# Designing a minibinder for a restriction system protein

The target is a restriction system protein from Alphaproteobacteria.

Target sequence: MAIRDVQTLMLPVLREAAADEVRIGDVVERLTNNFHLTSEERSHLLPSGRQTTFANRVHWAKSYLGKAGIVELTRRAHFRITARGREVLAQPPDRIDIKYLTRFPEF

Starting binder sequence: DDEEDEYEDIVPLVEDMIEDVMAAKSAEELDYTPDEVRFAYHMLREHGRSPPELLAQILKALEVVKKLMQ

A model of the two together, with the target as the first chain:
Amino acid sequence: MAIRDVQTLMLPVLREAAADEVRIGDVVERLTNNFHLTSEERSHLLPSGRQTTFANRVHWAKSYLGKAGIVELTRRAHFRITARGREVLAQPPDRIDIKYLTRFPEF
Amino acid sequence: DDEEDEYEDIVPLVEDMIEDVMAAKSAEELDYTPDEVRFAYHMLREHGRSPPELLAQILKALEVVKKLMQ
């Protein structure tokens, strides 16, 4: 359930970007390990066969955060936390979901 | 160009979303909500570079999700 739900991944993704610029592929790898995904979960592919389900959800989570101005693209496949993102982490909700993001005008 | 990089990142995600949705035969097989598919459509449209075919495909995917979840 959690590995397929973009809205549970937004806060973990933001936390990975809090200290420094990160590459999205490295975030996928770190969260895969942090969540202790089973072999089955790690290898589960989208119907297209081009990407694992978990990697896809992490990429979407980053896209949501970007749209809301919580992270920003720095260079290809790299992003960092913004001042808005740091404010969110200072008083984090239980999870960042679409409803939470509607508080930001860019969303 | 940062804007072009972001578009290139989102297009494969949307293509995968469309394939996933169009392959689903029931609500239990869906990995996306209507709100999530709607978000994808708006992201593509805001870039202004999407082929009309891709925009039409994501709109069809939105109707499939809404139908399966009704």

All structures and outcomes here are computed predictions, not experimental measurements.

## 1. Y32F

Suppose the binder carries Y32F: would it bind more poorly?

No, it is predicted to bind about as well, so the starting design remains the parent sequence. Loop residue Y32 hydrogen-bonds to target N56 and R57. Phenylalanine lacks the hydroxyl and instead rests against target V6, R57 and W60 in a shifted pose, apparently an even trade.

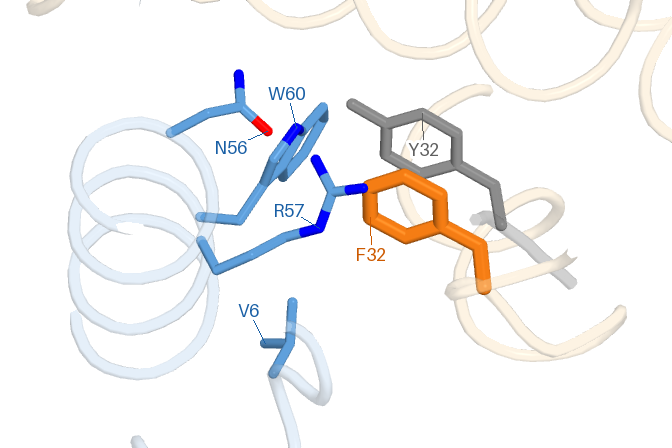
Y32F, with the old side chain in gray, the new one in orange, and target V6, N56, R57 and W60 in blue. Dashes in these pictures mark polar contacts in a single prediction; the discussion ignores those that don't recur across predictions.

## 2. E6Y+D20S

Is E6Y+D20S likely to improve, impair or maintain binding?

It is predicted to maintain binding, and the parent sequence stays. The binder shifts, position 6 in helix 1 loses target L73, and position 20 in helix 2 keeps target P47 but leaves L46. Neither acidic side chain seems essential here.

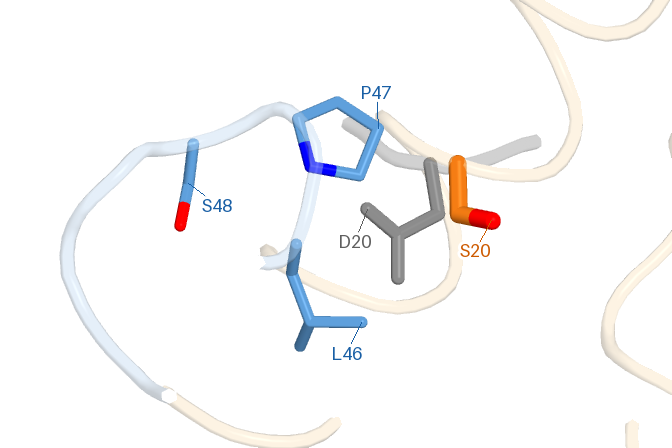
D20S beside target L46, P47 and S48.

## 3. D16G+E46I

After D16G+E46I, does the binder attach better?

No, it is expected to attach less well. In helix 2, glycine gives up D16's hydrogen bond to target S48 and salt bridge to R50, and only grazes L46. In helix 3, isoleucine cannot keep E46's salt bridge to target K67. Either loss could be responsible.

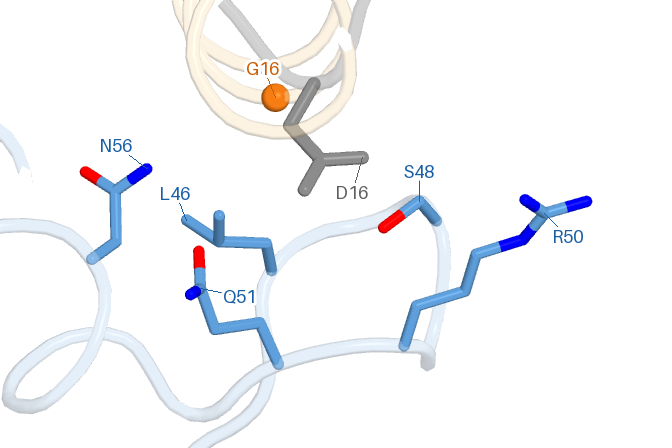
D16G near target L46, S48 and R50.

## 4. D31R

Does D31R strengthen binding?

No, predicted binding gets weaker. The binder's loop residue D31 forms a salt bridge with target R57. Arginine still touches R57 but puts two positive charges together, probably turning attraction into repulsion.

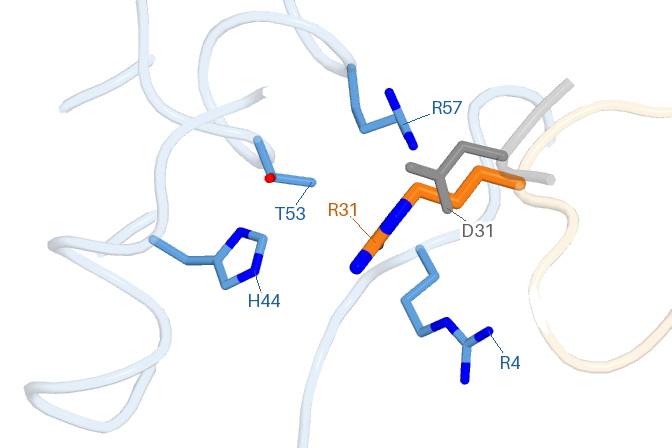
D31R with target R4, T53 and R57.

## 5. E36L

Suppose E36L is present: would this make a poorer binder?

No, a better one is predicted, and it becomes the parent sequence. In helix 3, E36 hydrogen-bonds to target Q7 but lies near the similarly charged target D5. Leucine nestles against target V6, Q7, Y64 and I98, with a backbone hydrogen bond to Y64. The pose shifts, bringing binder D35 and F39 against target I98 and pairing binder D20 with target R57. Relieving repulsion and filling a largely nonpolar patch probably both help.

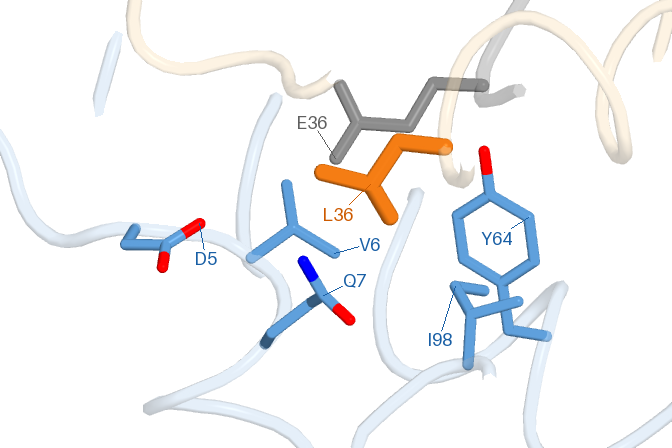
E36L among target D5, V6, Q7, Y64 and I98.

## 6. D31S+F39W

Should D31S+F39W improve, impair or maintain binding?

It is predicted to impair binding. Serine in the loop touches target R4 and hydrogen-bonds to R57, but the salt bridge is gone. In helix 3, the larger tryptophan keeps target I98 and F107 while losing T102. The missing charge would fit the D31R result, though either replacement may contribute.

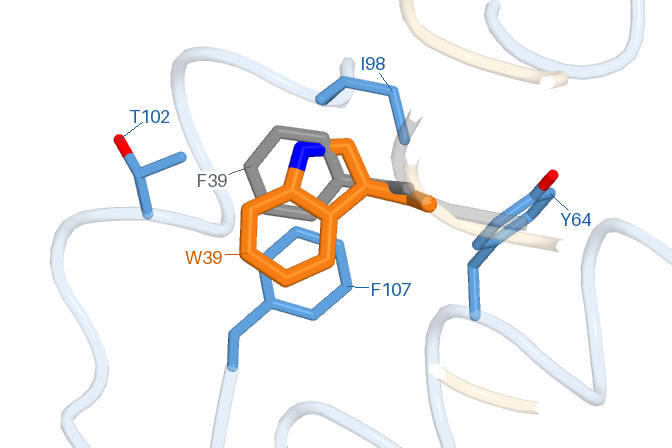
F39W beside target I98, T102 and F107.

## 7. Y7D+L13V

Can we expect better attachment after Y7D+L13V?

No, predicted attachment is far worse, and the binder cannot be placed reliably. Y7 in helix 1 has no stable target contact in the parent sequence, while L13 in helix 2 lies against target H59 and W60. Valine is shorter, and both new residues are less suited to helices, so packing or folding may suffer.

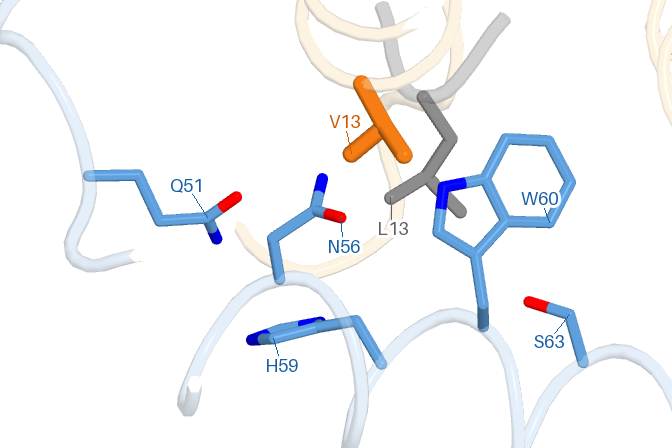
L13V near target H59, W60 and S63.

## 8. M43G

Does M43G strengthen the binder's hold?

No, modelled binding gets much weaker. M43 reaches from helix 3 to target S63, Y64 and K67, and glycine keeps none of these contacts. Binder I10 also loses target W60, and binder L36 loses target V6. Removing the side chain probably leaves a gap and may loosen the helix.

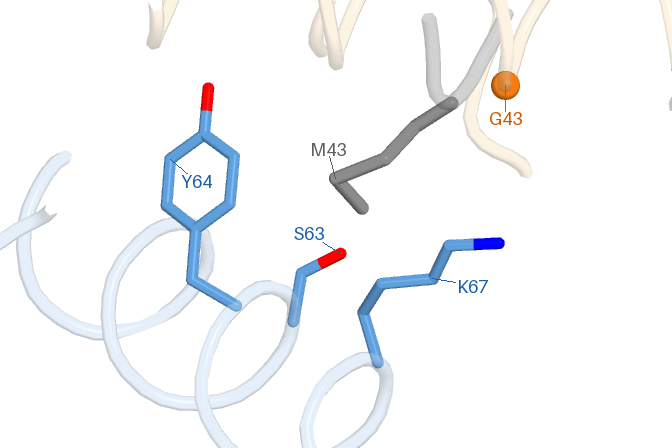
M43G with target S63, Y64 and K67.

## 9. Y32F

Suppose Y32F is added with L36 in place: would binding be poorer?

No, it is predicted to be better, and this variant becomes the parent sequence. The loop residue gives up hydrogen bonds to target N56 and R57, stays against R57 and gains W60. The same replacement is neutral in the starting design, so the pose adopted with L36 may better suit a nonpolar ring.

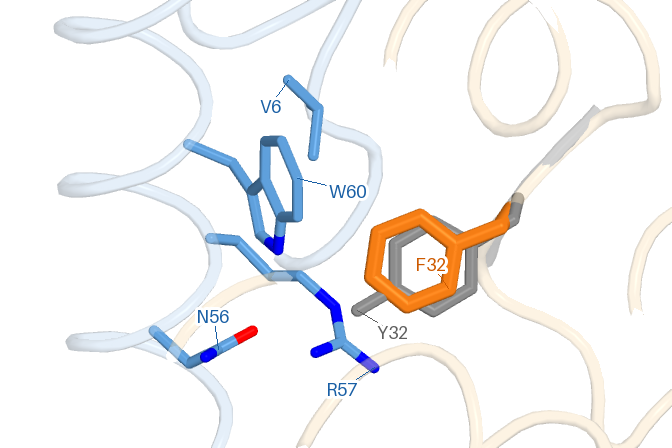
Y32F among target V6, N56, R57 and W60.

## 10. L13N+E19N

Will L13N+E19N improve, impair or maintain binding?

It is expected to impair binding. Both sit in helix 2: N13 leaves target W60 to touch Q51 and hydrogen-bond to N56, while N19 loses target P47 and S48. As the binder shifts, its I10 and V14 also leave W60. New polar contacts seem a poor substitute for this hydrophobic cluster, though the replacements are not tested separately.

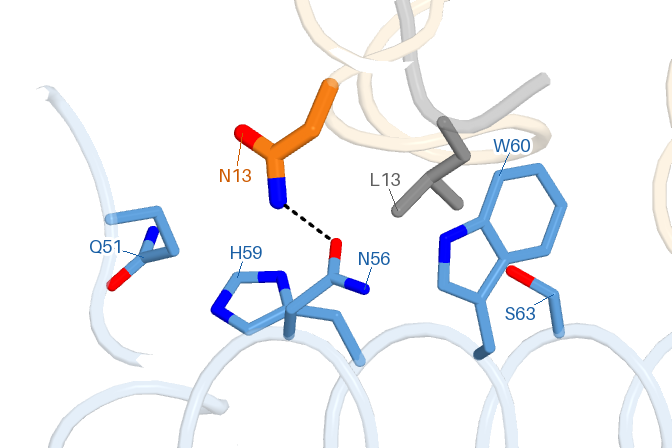
L13N beside target Q51, N56 and W60.

## 11. D31E

Does the binder attach better after D31E?

No, predicted attachment is about as before, and the parent sequence keeps D31. Either acid in this loop forms salt bridges with target R4 and R57, suggesting that charge matters more than length.

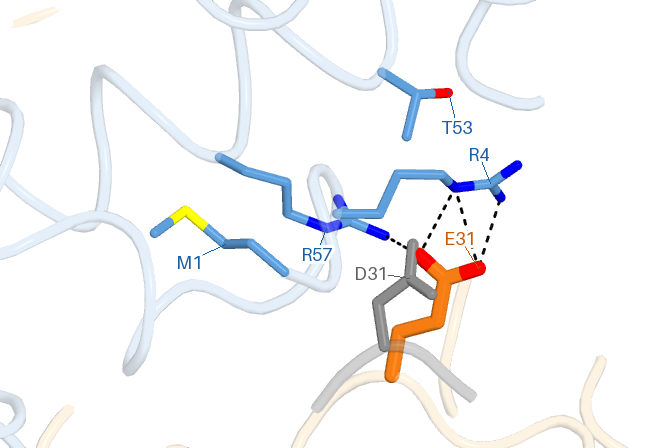
D31E near target R4 and R57.

## 12. R38A

Does R38A strengthen binding?

No, computed binding gets weaker. Neither side chain at this helix 3 position makes lasting contact with the target, so the contacts do not explain the result.

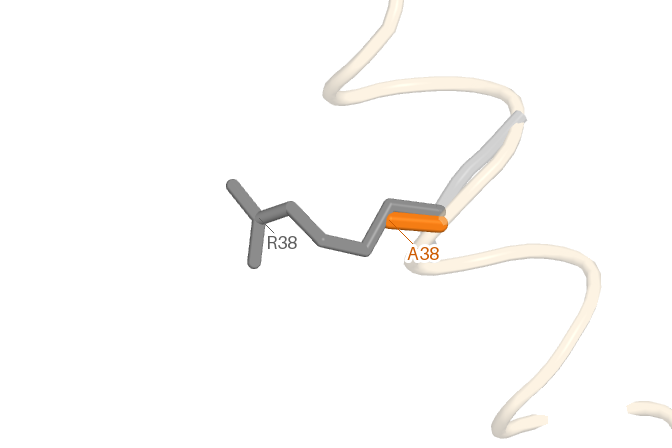
R38A, with no target residue close enough to draw.

## 13. I10L+E53S

Suppose the binder has I10L+E53S: would it be a poorer binder?

Yes, a far poorer one is predicted. Position 10 in helix 2 still meets target W60, and position 53 in helix 4 has no stable target contact before or after. The pose shifts, separating binder D16, E19 and D20 from target L46, P47 and R57, respectively. The local contacts do not reveal why.

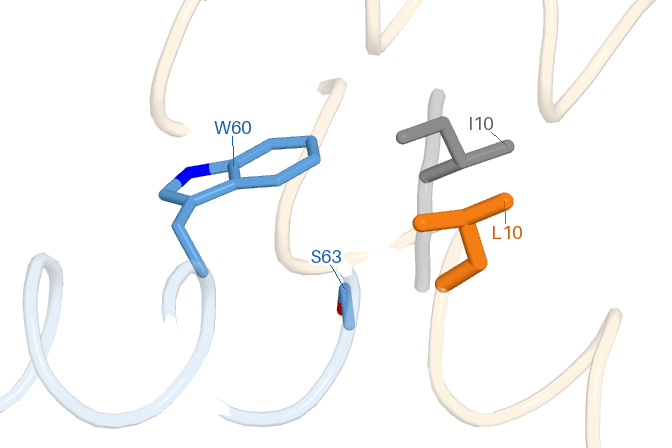
I10L with target W60 and S63.

## 14. E6W

Is E6W likely to improve, impair or maintain binding?

It is predicted to impair binding greatly. E6 in helix 1 has no steady partner in the parent sequence, and tryptophan only brushes target S63 and K67. Meanwhile, binder D5 loses its packing against target R76, and binder L36 loses target V6. Tyrosine is tolerated here in variant 2, so the trouble may be tryptophan's particular shape in this pose.

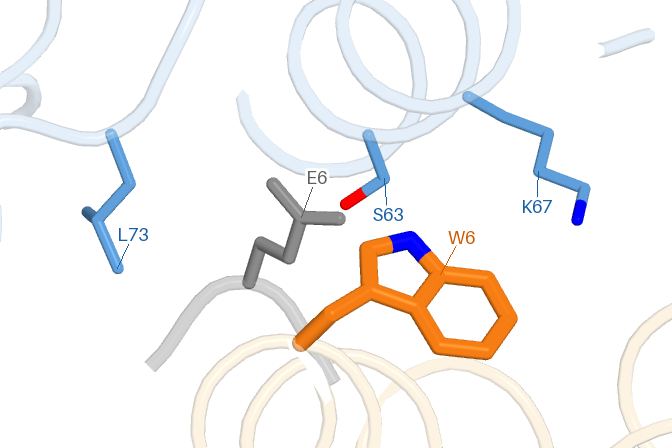
E6W near target S63, K67 and L73.

## 15. V14R

After V14R, does the binder attach better?

No, it is expected to attach far less well, and no dependable pose emerges. V14 in helix 2 sits against target W60, where a long, charged side chain probably disrupts the hydrophobic cluster.

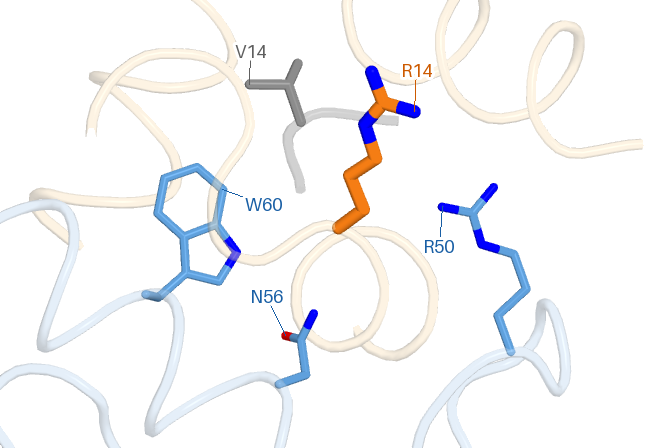
V14R laid onto the earlier design's pose, with target R50, N56 and W60.

## 16. E8Q+H42K

Does E8Q+H42K strengthen binding?

Yes, predicted binding strengthens, and both replacements join the parent sequence. In helix 1, E8 only skims target R76, whereas glutamine settles against R76 and A77. In helix 3, H42 has no stable target contact, but the flexible lysine donates a hydrogen bond to the backbone of target F107. Either or both may provide the gain.

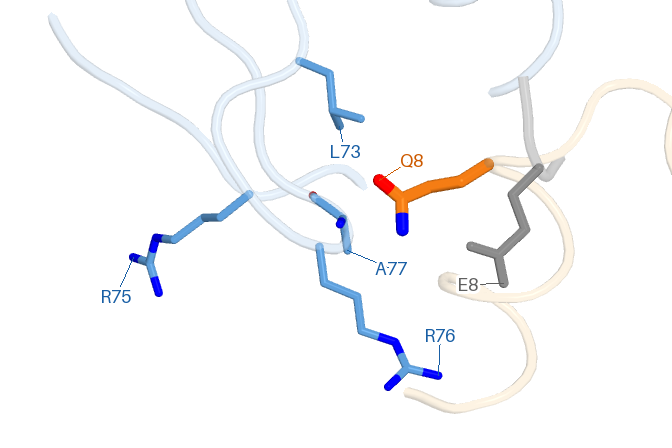
E8Q beside target R76 and A77, with the old binder laid onto the new pose.

## 17. M17F+F39H

Suppose M17F+F39H is introduced: would binding be poorer?

Yes, poorer binding is predicted. In helix 2, M17 fits against target W60, which the more rigid phenylalanine hardly touches. In helix 3, the more polar histidine keeps target I98 and F107 but loses T102. A looser fit at either site could explain the decline.

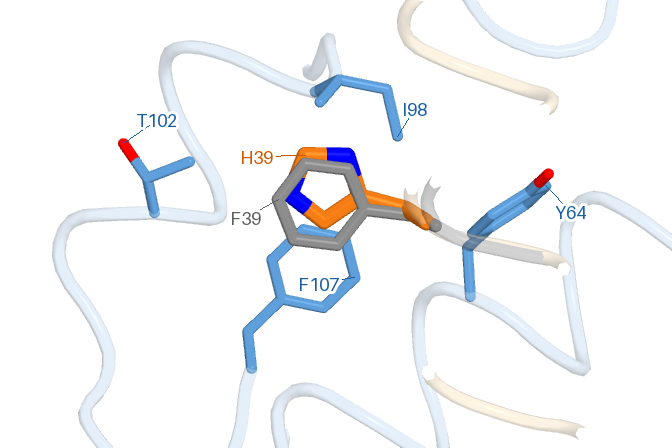
F39H with target I98, T102 and F107.

## 18. I10L

Should I10L alone improve, impair or maintain binding?

It is expected to maintain binding, and the parent sequence keeps I10. Both aliphatic side chains reach target W60 from helix 2. This points to E53S, or the combination, as the problem in variant 13, although the parent sequence differs.

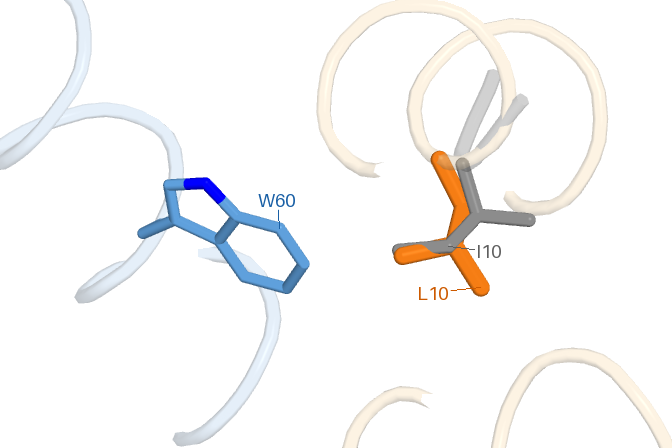
I10L beside target W60.

## The final design and what this target wants

The best design carries E8Q+Y32F+E36L+H42K and is predicted to bind far better than the start, with a confidently modelled interface.

Final binder sequence: DDEEDEYQDIVPLVEDMIEDVMAAKSAEELDFTPDLVRFAYKMLREHGRSPPELLAQILKALEVVKKLMQ

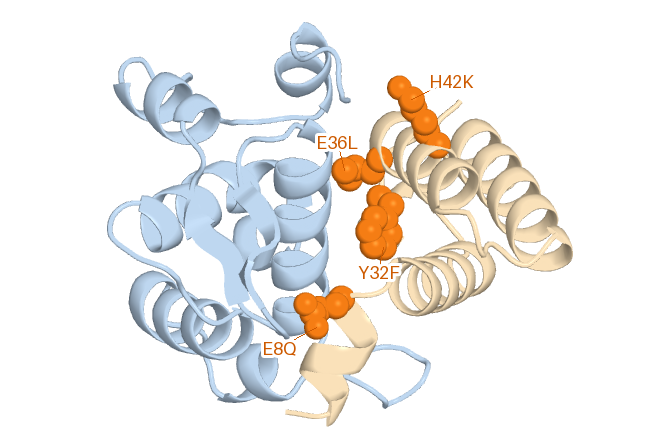
The final complex, with the target pale blue, the binder pale orange and side chains that differ from the start as orange spheres.

The predictions favor a nonpolar cluster around target W60, supplied by binder I10, L13, V14, M17, F32, A40 and M43. Beside it, they favor leucine at binder position 36 against target V6, Y64 and I98, and phenylalanine at 39 against target I98, T102 and F107.

Around this core, the favored designs pair acids with the target's basic residues. The clearest case is aspartate or glutamate at binder position 31, facing target R4 and R57. Binder D16 and E46, facing target R50 and K67, are supported only as a pair, as are binder Q8 and K42.

The predictions argue against arginine at binder positions 14 and 31, glutamate at 36, glycine at 43 and tryptophan at 6. They also favor keeping binder R38, even though it has no steady contact with the target.